# Substitutions in a nanobody against a Streptomyces integrase

The starting design is a 121-residue nanobody (VHH) that sits against a helix near the C-terminus of its target and a loop at the N-terminus. The target is an integrase from Streptomyces, possibly a single domain of it. All structures here, and all gains, losses and neutral effects, are computational estimates rather than measurements.

Target sequence: MDPNTFPRDLVEAQTAWYDAYWQLASASPANGTATYRRRLQELSRIIAGHPYWQTPAGTPAARMALKELARIQVRP

Starting nanobody: QVQLQESGGGVVGPGGSLRLACAFSGRTSRIKEAAWFRQTPGEERDFVAAIKLKDGRLSYGDFVEGRFTITRDNAKNTVNLQMNFLKPEDTADYYCAAFSILTEGGAKLYWGQGTQVTVSS

Co-folded model of the target and the binder:
């Protein structure tokens, strides 16, 4: 695995996490939020448990970079 | 392949300003997003600012508090960080980063070598 390359499934999971987060942040308190909260929990487990973090490339800096890459792509 | 080179670091008094530049060379049309990070010794790199190159969308770390501005200069193939009202807490090595999206849907991350910013108290 190239240490400077994030796998597709990890990029997709982190991107989906921010999409769900933004949708939850936009929801009114009166609307149901359980689906978005379950989605965030599932995606958090997928991201945290991803094999990429067990490689030498899985540094704290790489984690920060992945988060920012995904975050900026999602916001409308 | 993409190469990143930071410049513009130096020593400045509190309240001062510096302008950092990150020059891209190589195949720059594949870059989708550019960013700045910073690191103090013994700590993890912190996010400073990012720009999505397609539409110019910006993002800043909370500690920036409106003091820094990220911009792109397409003619010079650079991304710049204007830093104003600098504080001793801003002392760090500043790193440029760039991201490209791969054909298979993954992402490639490029880092620069870093430029030191010192804000003397």

Numbering is sequential along each chain and follows no antibody scheme. The binder's framework residues Phe37, Glu44, Arg45, Phe47 and Trp111 meet the target between Pro60 and Glu68, while CDR1 and CDR2 gather around target Ile72. In CDR3, Phe99 rests on the helix, and Ala107 and Leu109 form backbone hydrogen bonds with the N-terminal loop.

Each step modifies the parent sequence, meaning the best design so far, and is compared with it. Substitutions are always in the binder.

## Step 1: I101L

Ile101 in CDR3 only grazes target Leu69 and Gln73. In summary, I101L is predicted to be a neutral change, and the parent sequence stands. Leucine makes no consistent contact, which suggests that this position is peripheral.

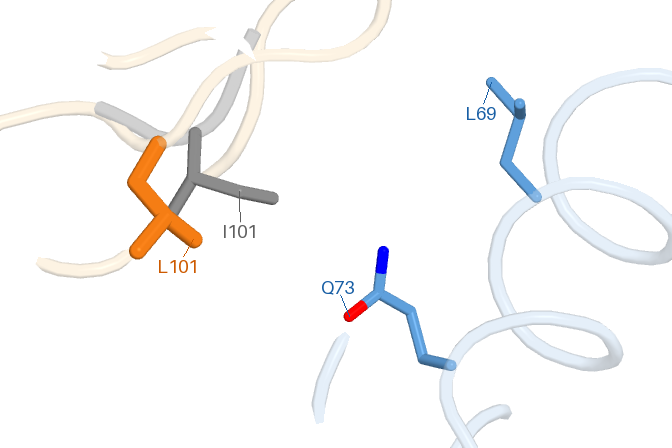
I101L, with the old side chain in gray, the new one in orange, and target Leu69 and Gln73 in blue. These views use one predicted model apiece and draw its polar contacts as dashes; the discussion ignores those that don't recur across predictions.

## Step 2: S59T

Ser59 in CDR2 hydrogen-bonds to target Arg71. Predicted affinity after S59T is essentially unchanged, and serine stays. Threonine loses the bond and only brushes target Glu68, Arg71 and Ile72, so that bond probably contributes little.

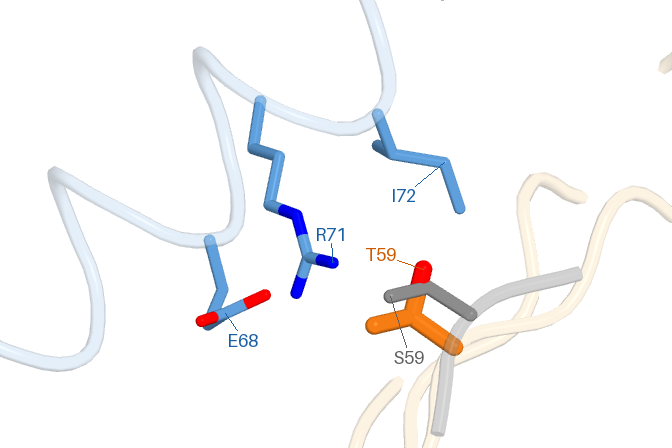
S59T with target Glu68, Arg71 and Ile72.

## Step 3: I51F and L109K

Ile51 in CDR2 lightly touches target Ile72. Leu109 bonds to the backbone of target Asn4 and lies against Phe6 and Ala65. The computed effect of the pair on binding is detrimental, and both are dropped. The variant cannot be placed reliably on the target. A charged lysine may suit the nonpolar patch poorly, although the bulkier Phe51 could also be responsible.

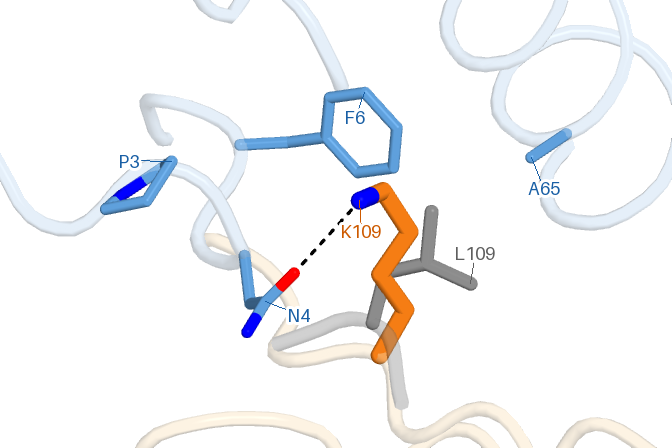
L109K with target Pro3, Asn4, Phe6 and Ala65.

## Step 4: I101V

Ile101, at the fringe of target Leu69 and Gln73, becomes the smaller valine. Modelled in complex, the variant seems no different as a binder and is not kept. Valine has no lasting contact, and binder Ala107 loses its packing against target Phe6. Position 101 appears indifferent among these aliphatic side chains.

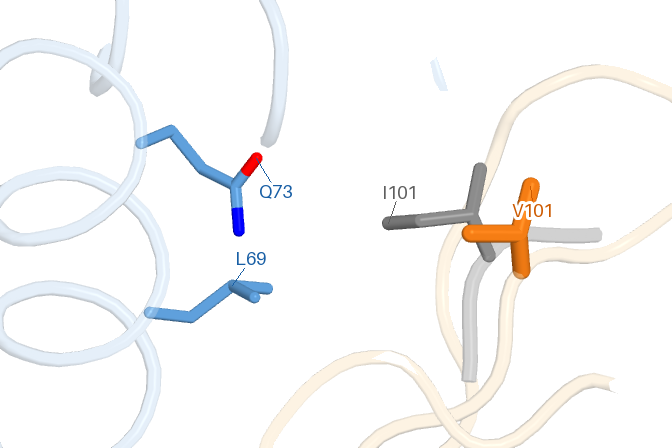
I101V with target Leu69 and Gln73.

## Step 5: K52R and A107V

Lys52 in CDR2 leans on target Ile72, while Ala107 touches target Phe6 and bonds to its backbone. The expected effect of K52R with A107V is much stronger binding, and this variant becomes the parent sequence.

Arg52 keeps the contact with target Ile72 and adds a hydrogen bond to its backbone. Val107 retains alanine's interactions and also reaches target Val11 and Leu69, plausibly filling a hydrophobic space between loop and helices. Elsewhere, binder Tyr110 gains contact with target Pro3, and binder Lys108 loses a salt bridge to target Asp2. Neither substitution is tested alone, so the credit cannot be divided.

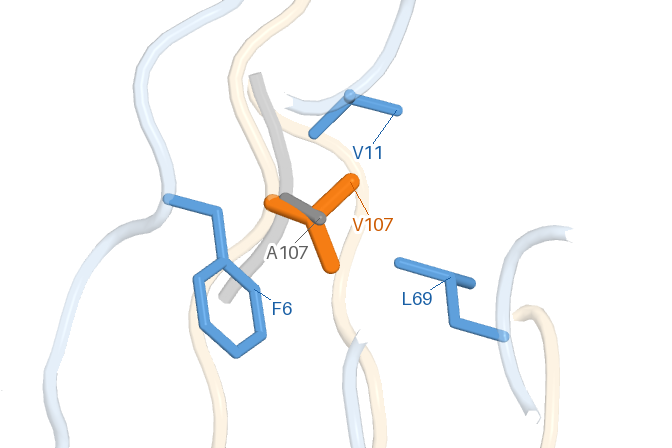
A107V with target Phe6, Val11 and Leu69.

## Step 6: F99L and L109Y

Phe99 covers target Ala65 and Leu69, and Leu109 fits against target Asn4, Phe6 and Ala65. The pair amounts to a large predicted setback and is discarded. No dependable binding geometry emerges. Shrinking one side chain while enlarging the other may spoil their fit around target Ala65.

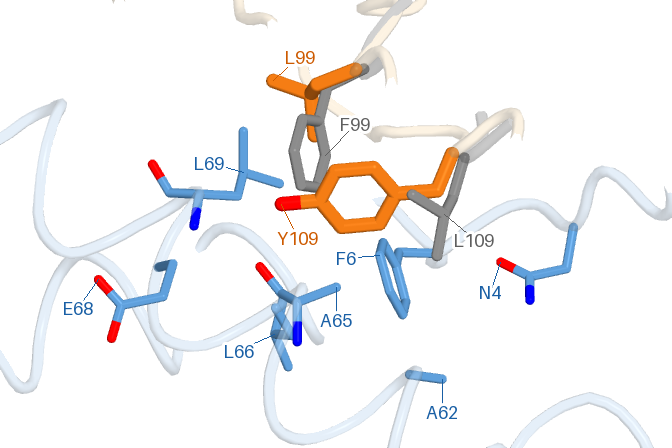
L109Y and F99L laid onto the earlier design's pose, with target residues including Asn4, Phe6, Ala65 and Leu69.

## Step 7: L109V and Y110T

Leu109 contacts target Asn4, Phe6 and Ala65, and its neighbor Tyr110 rests on target Pro3. Computed affinity after these substitutions is reduced, so neither is kept. Val109 preserves the backbone bond and the Phe6 contact but no longer packs against Asn4 or Ala65, and Thr110 lets go of Pro3. The lost packing probably outweighs the return of the salt bridge from binder Lys108 to target Asp2.

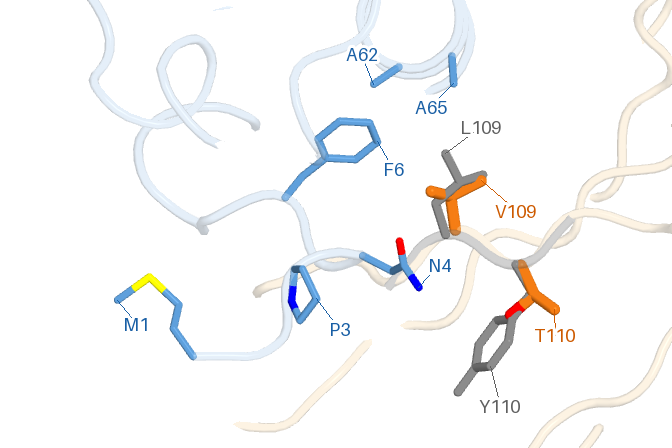
L109V and Y110T with target residues including Pro3, Asn4, Phe6 and Ala65.

## Step 8: F99L and Y110D

Two aromatic residues are replaced: Phe99, over target Ala65 and Leu69, and Tyr110, beside target Pro3. The predicted effect on binding is strongly detrimental, and the parent sequence is retained. The complex is too uncertain for contacts to be read. Both variants containing F99L fare very badly, which casts suspicion on it without isolating it.

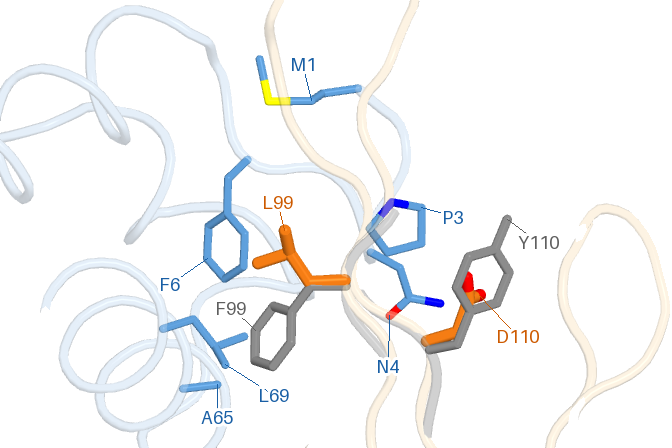
F99L and Y110D with target residues including Pro3, Ala65 and Leu69.

## Step 9: F99G and Y110F

Phe99 gives up the side chain that meets target Ala65 and Leu69, and Tyr110, on target Pro3, loses its hydroxyl. The modelled variant appears to be a weaker binder and is set aside.

Gly99 only skims target Leu69, and Phe110 has no stable contact. Binder Val107 also loses Leu69, although binder Glu33 gains a hydrogen bond to target Gln73. Poorer coverage of the helix is a plausible cause. Yet the penalty is smaller than in the Leu99 variants, so size at position 99 is not the whole explanation.

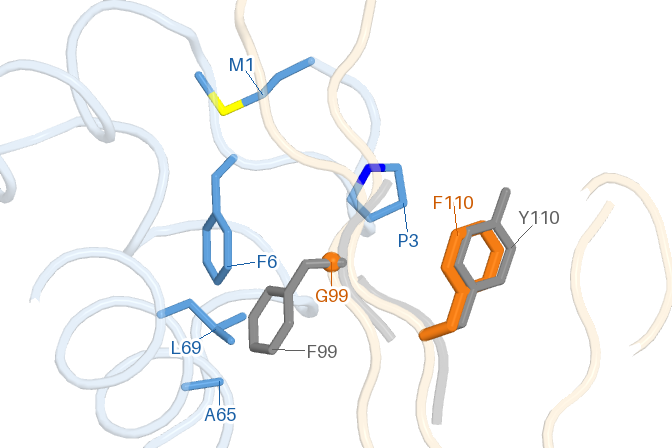
F99G and Y110F with target residues including Pro3, Ala65 and Leu69.

## Step 10: L102G and G105F

In CDR3, Leu102 lies against target Thr5, and Gly105 just reaches target Arg8. Binding is expected to get weaker with this pair, which is not carried forward. Phe105 settles against Arg8 and forms a backbone hydrogen bond with it, but Gly102 loses Thr5. That loss, or altered loop flexibility from relocating a glycine, may cost more than the new contacts supply.

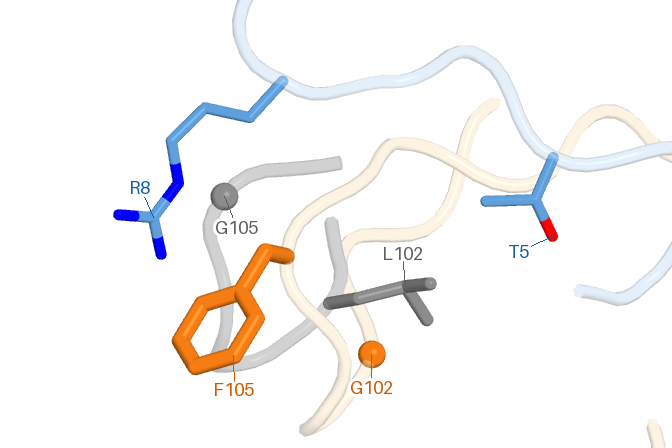
G105F and L102G with target Thr5 and Arg8.

## Step 11: L109I

Leu109, set among target Asn4, Phe6 and Ala65, is exchanged for its isomer. The prediction for L109I is a setback, and leucine stays.

Like valine, isoleucine keeps the backbone bond and the Phe6 contact while losing packing against Asn4 and Ala65. Binder Tyr110 also leaves target Pro3, while binder Phe47 picks up target Met64. This single substitution suggests that hydrophobicity is not enough: the site seems to prefer leucine's shape, which branches farther from the backbone.

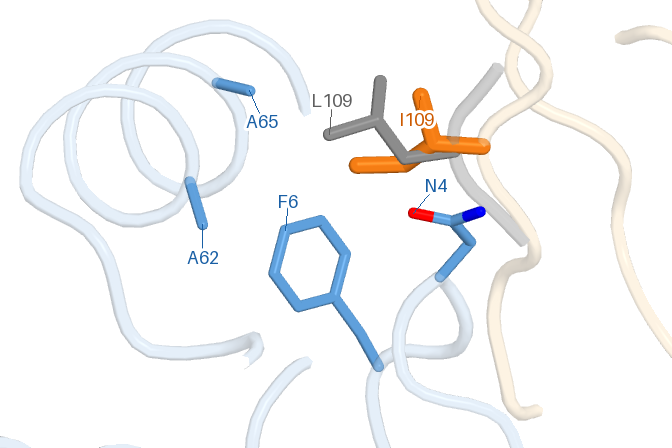
L109I with target Asn4, Phe6, Ala62 and Ala65.

## Step 12: E104D

Glu104 in CDR3 hydrogen-bonds through its backbone to target Arg8. Predicted affinity after E104D is improved, and the variant becomes the parent sequence. Asp104 carries the same charge on a shorter side chain and makes only marginal contact with Arg8. Binder Lys108 regains its salt bridge to target Asp2, while binder Tyr110 loses target Pro3. The local contacts do not explain the gain, which may be indirect.

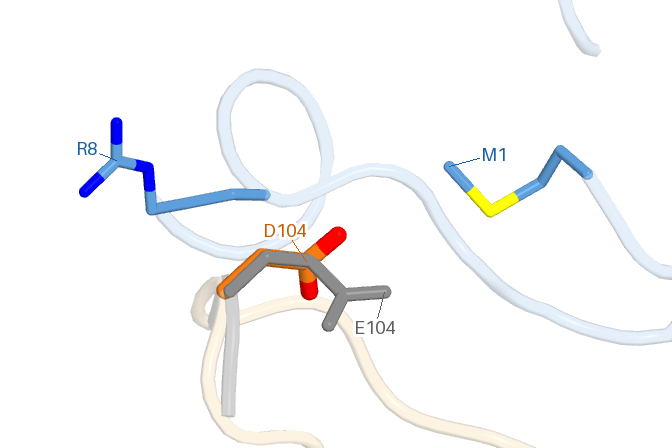
E104D with target Met1 and Arg8.

## Step 13: G105D

Gly105 has only glancing contact with target Arg8. The computed effect of G105D on binding is unfavorable, so glycine remains. Asp105 lies against Arg8 and forms a salt bridge with it, contacts that do not account for the decline. As with Phe105, a side chain here may restrict a backbone conformation that glycine allows.

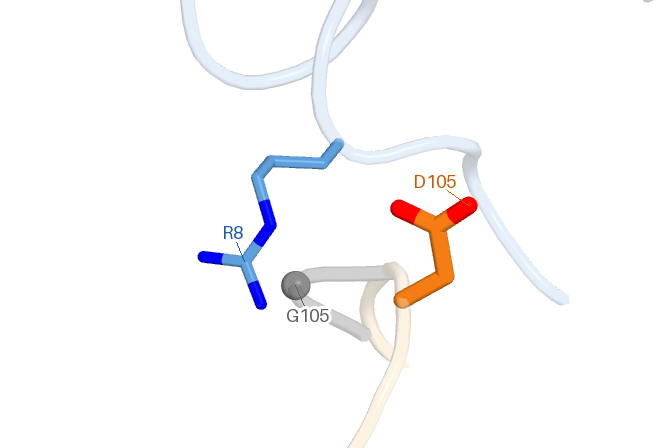
G105D and target Arg8, with the old binder laid onto the new pose.

## Step 14: L58V and G106S

Leu58 in CDR2 brushes target Ile72 and Arg75, and Gly106 in CDR3 sits loosely by target Phe6, Pro7 and Arg8. In the modelled complex this variant looks like a weaker binder, and it is dropped. Val58 keeps only a faint touch on Ile72, Ser106 rests on Pro7, and binder Ser59 loses packing against target Ile72. These modest changes do not reveal which substitution is responsible.

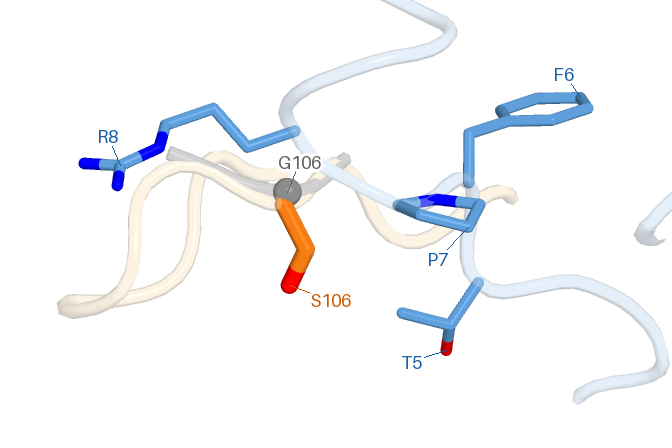
G106S with target Thr5, Phe6, Pro7 and Arg8.

## Step 15: R57Y and G106D

Arg57 in CDR2 hydrogen-bonds to the backbone of target Ile72, Arg75 and Pro76, despite the nearby positive charge of Arg75. Gly106 skirts target Phe6, Pro7 and Arg8. The likely effect, as computed, is weaker binding, and the parent sequence stands.

Tyr57 still touches Ile72 but makes none of those bonds. Asp106 lies along target Thr5, Phe6 and Pro7 and bonds to the backbone of Arg8. Losing arginine's hold on the target's C-terminal backbone may dominate, although partly burying an aspartate could also be costly.

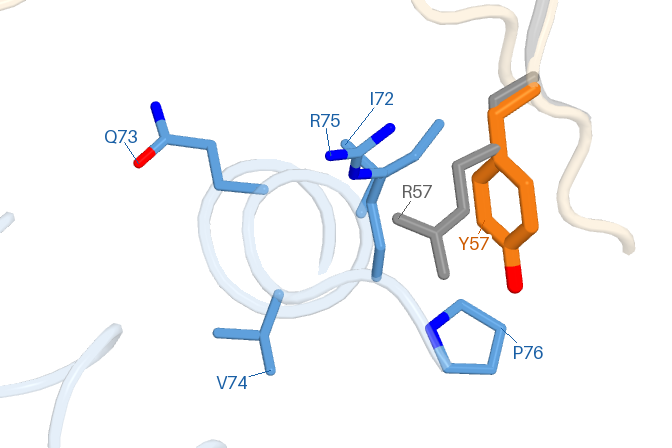
R57Y with target Ile72, Gln73, Val74, Arg75 and Pro76.

## Step 16: G106L

Gly106, in slight contact with target Phe6, Pro7 and Arg8, is now replaced alone. G106L is a predicted improvement and enters the parent sequence.

Leu106 nestles against target Thr5 and Phe6, and the nanobody shifts. Binder Glu33 forms a salt bridge with target Arg75, and binder Ala35 and Phe37 close on target Ile72. In exchange, Phe37 leaves target Met64 and Ala65, and binder Glu44 leaves target Pro60. The benefit may come from nonpolar packing, the new seating, or both. Serine and aspartate appeared here only in pairs, so a preference for hydrophobicity is tentative.

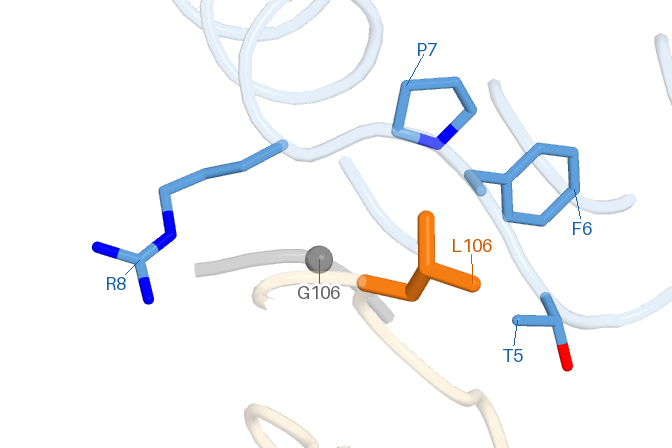
G106L with target Thr5, Phe6, Pro7 and Arg8.

## Step 17: A34M

Ala34 in CDR1 has no regular contact with the target. Predicted affinity after A34M is sharply reduced, and alanine is kept. The variant has no reliable placement, so contacts offer no explanation. This position probably faces the nanobody core, where methionine could disturb the support for neighboring Glu33 and Ala35.

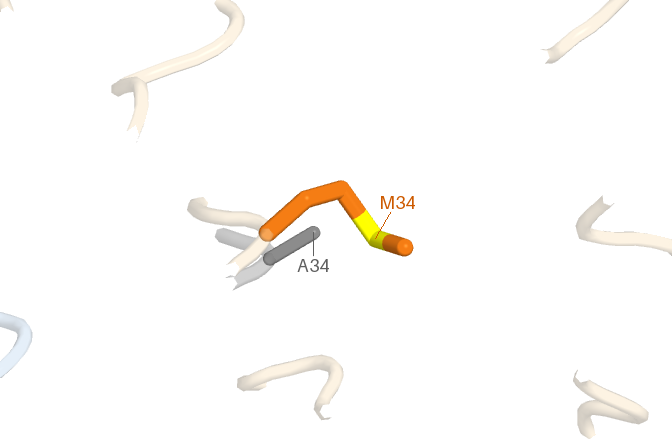
A34M, with no target residue close enough to be drawn.

## Step 18: A50S and T103S

Ala50 in CDR2 grazes target Ile72 and Arg75, while Thr103 in CDR3 makes no sustained contact. The modelled effect on binding is favorable, and both substitutions are kept. Ser50 fits against Ile72 and hydrogen-bonds to its backbone and to Arg75, whereas Ser103 stays out of contact. A small hydroxyl side chain seems well suited to the polar groups at the helix end, but a contribution from T103S cannot be excluded.

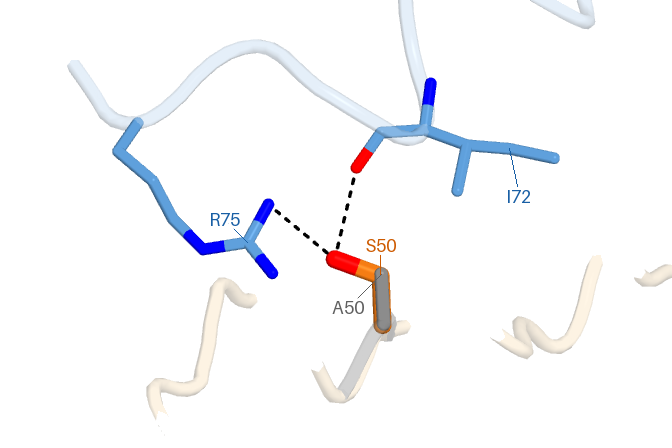
A50S with target Ile72 and Arg75.

## The resulting design

The best design overall carries A50S, K52R, T103S, E104D, G106L and A107V. It is predicted to bind far better than the starting nanobody, and its interface is modelled with confidence.

Final sequence: QVQLQESGGGVVGPGGSLRLACAFSGRTSRIKEAAWFRQTPGEERDFVASIRLKDGRLSYGDFVEGRFTITRDNAKNTVNLQMNFLKPEDTADYYCAAFSILSDGLVKLYWGQGTQVTVSS

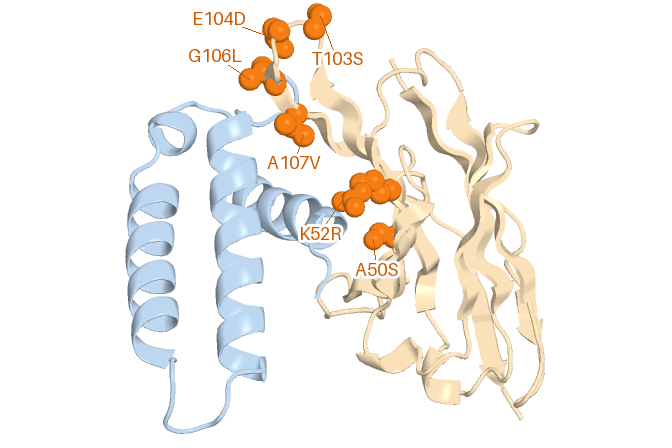
The whole final complex, with the target in pale blue, the binder in pale orange, and side chains that differ from the start as orange spheres.

## What this target wants from a binder

Along the target's N-terminal loop, the predictions favor backbone pairing supported by nonpolar side chains. Binder Val107 and Leu109 bond to the backbone of target Phe6 and Asn4, respectively, and between them cover Val11, Ala65 and Leu69. Binder Leu106 rests on target Thr5. Aspartate is favored over glutamate at binder position 104, for no clear structural reason.

On the C-terminal helix, they favor an aromatic residue at binder position 99, which joins Ala35 and Phe37 around target Ile72. Where the helix ends, polar partners take over: binder Glu33, Ser50 and Arg57 all engage target Arg75. Support for Ser50, Arg57, Phe99 and Val107 comes from paired substitutions. The same holds for Arg52, which is not among the final design's main contacts.

The predictions argue against replacing binder Leu109, even with isoleucine, putting a bulky residue at position 34, or giving Gly105 a side chain. Added contacts are no guarantee of progress, since the variants that gain a hydrogen bond or salt bridge to target Arg8 from position 105 or 106 are all predicted to bind more weakly.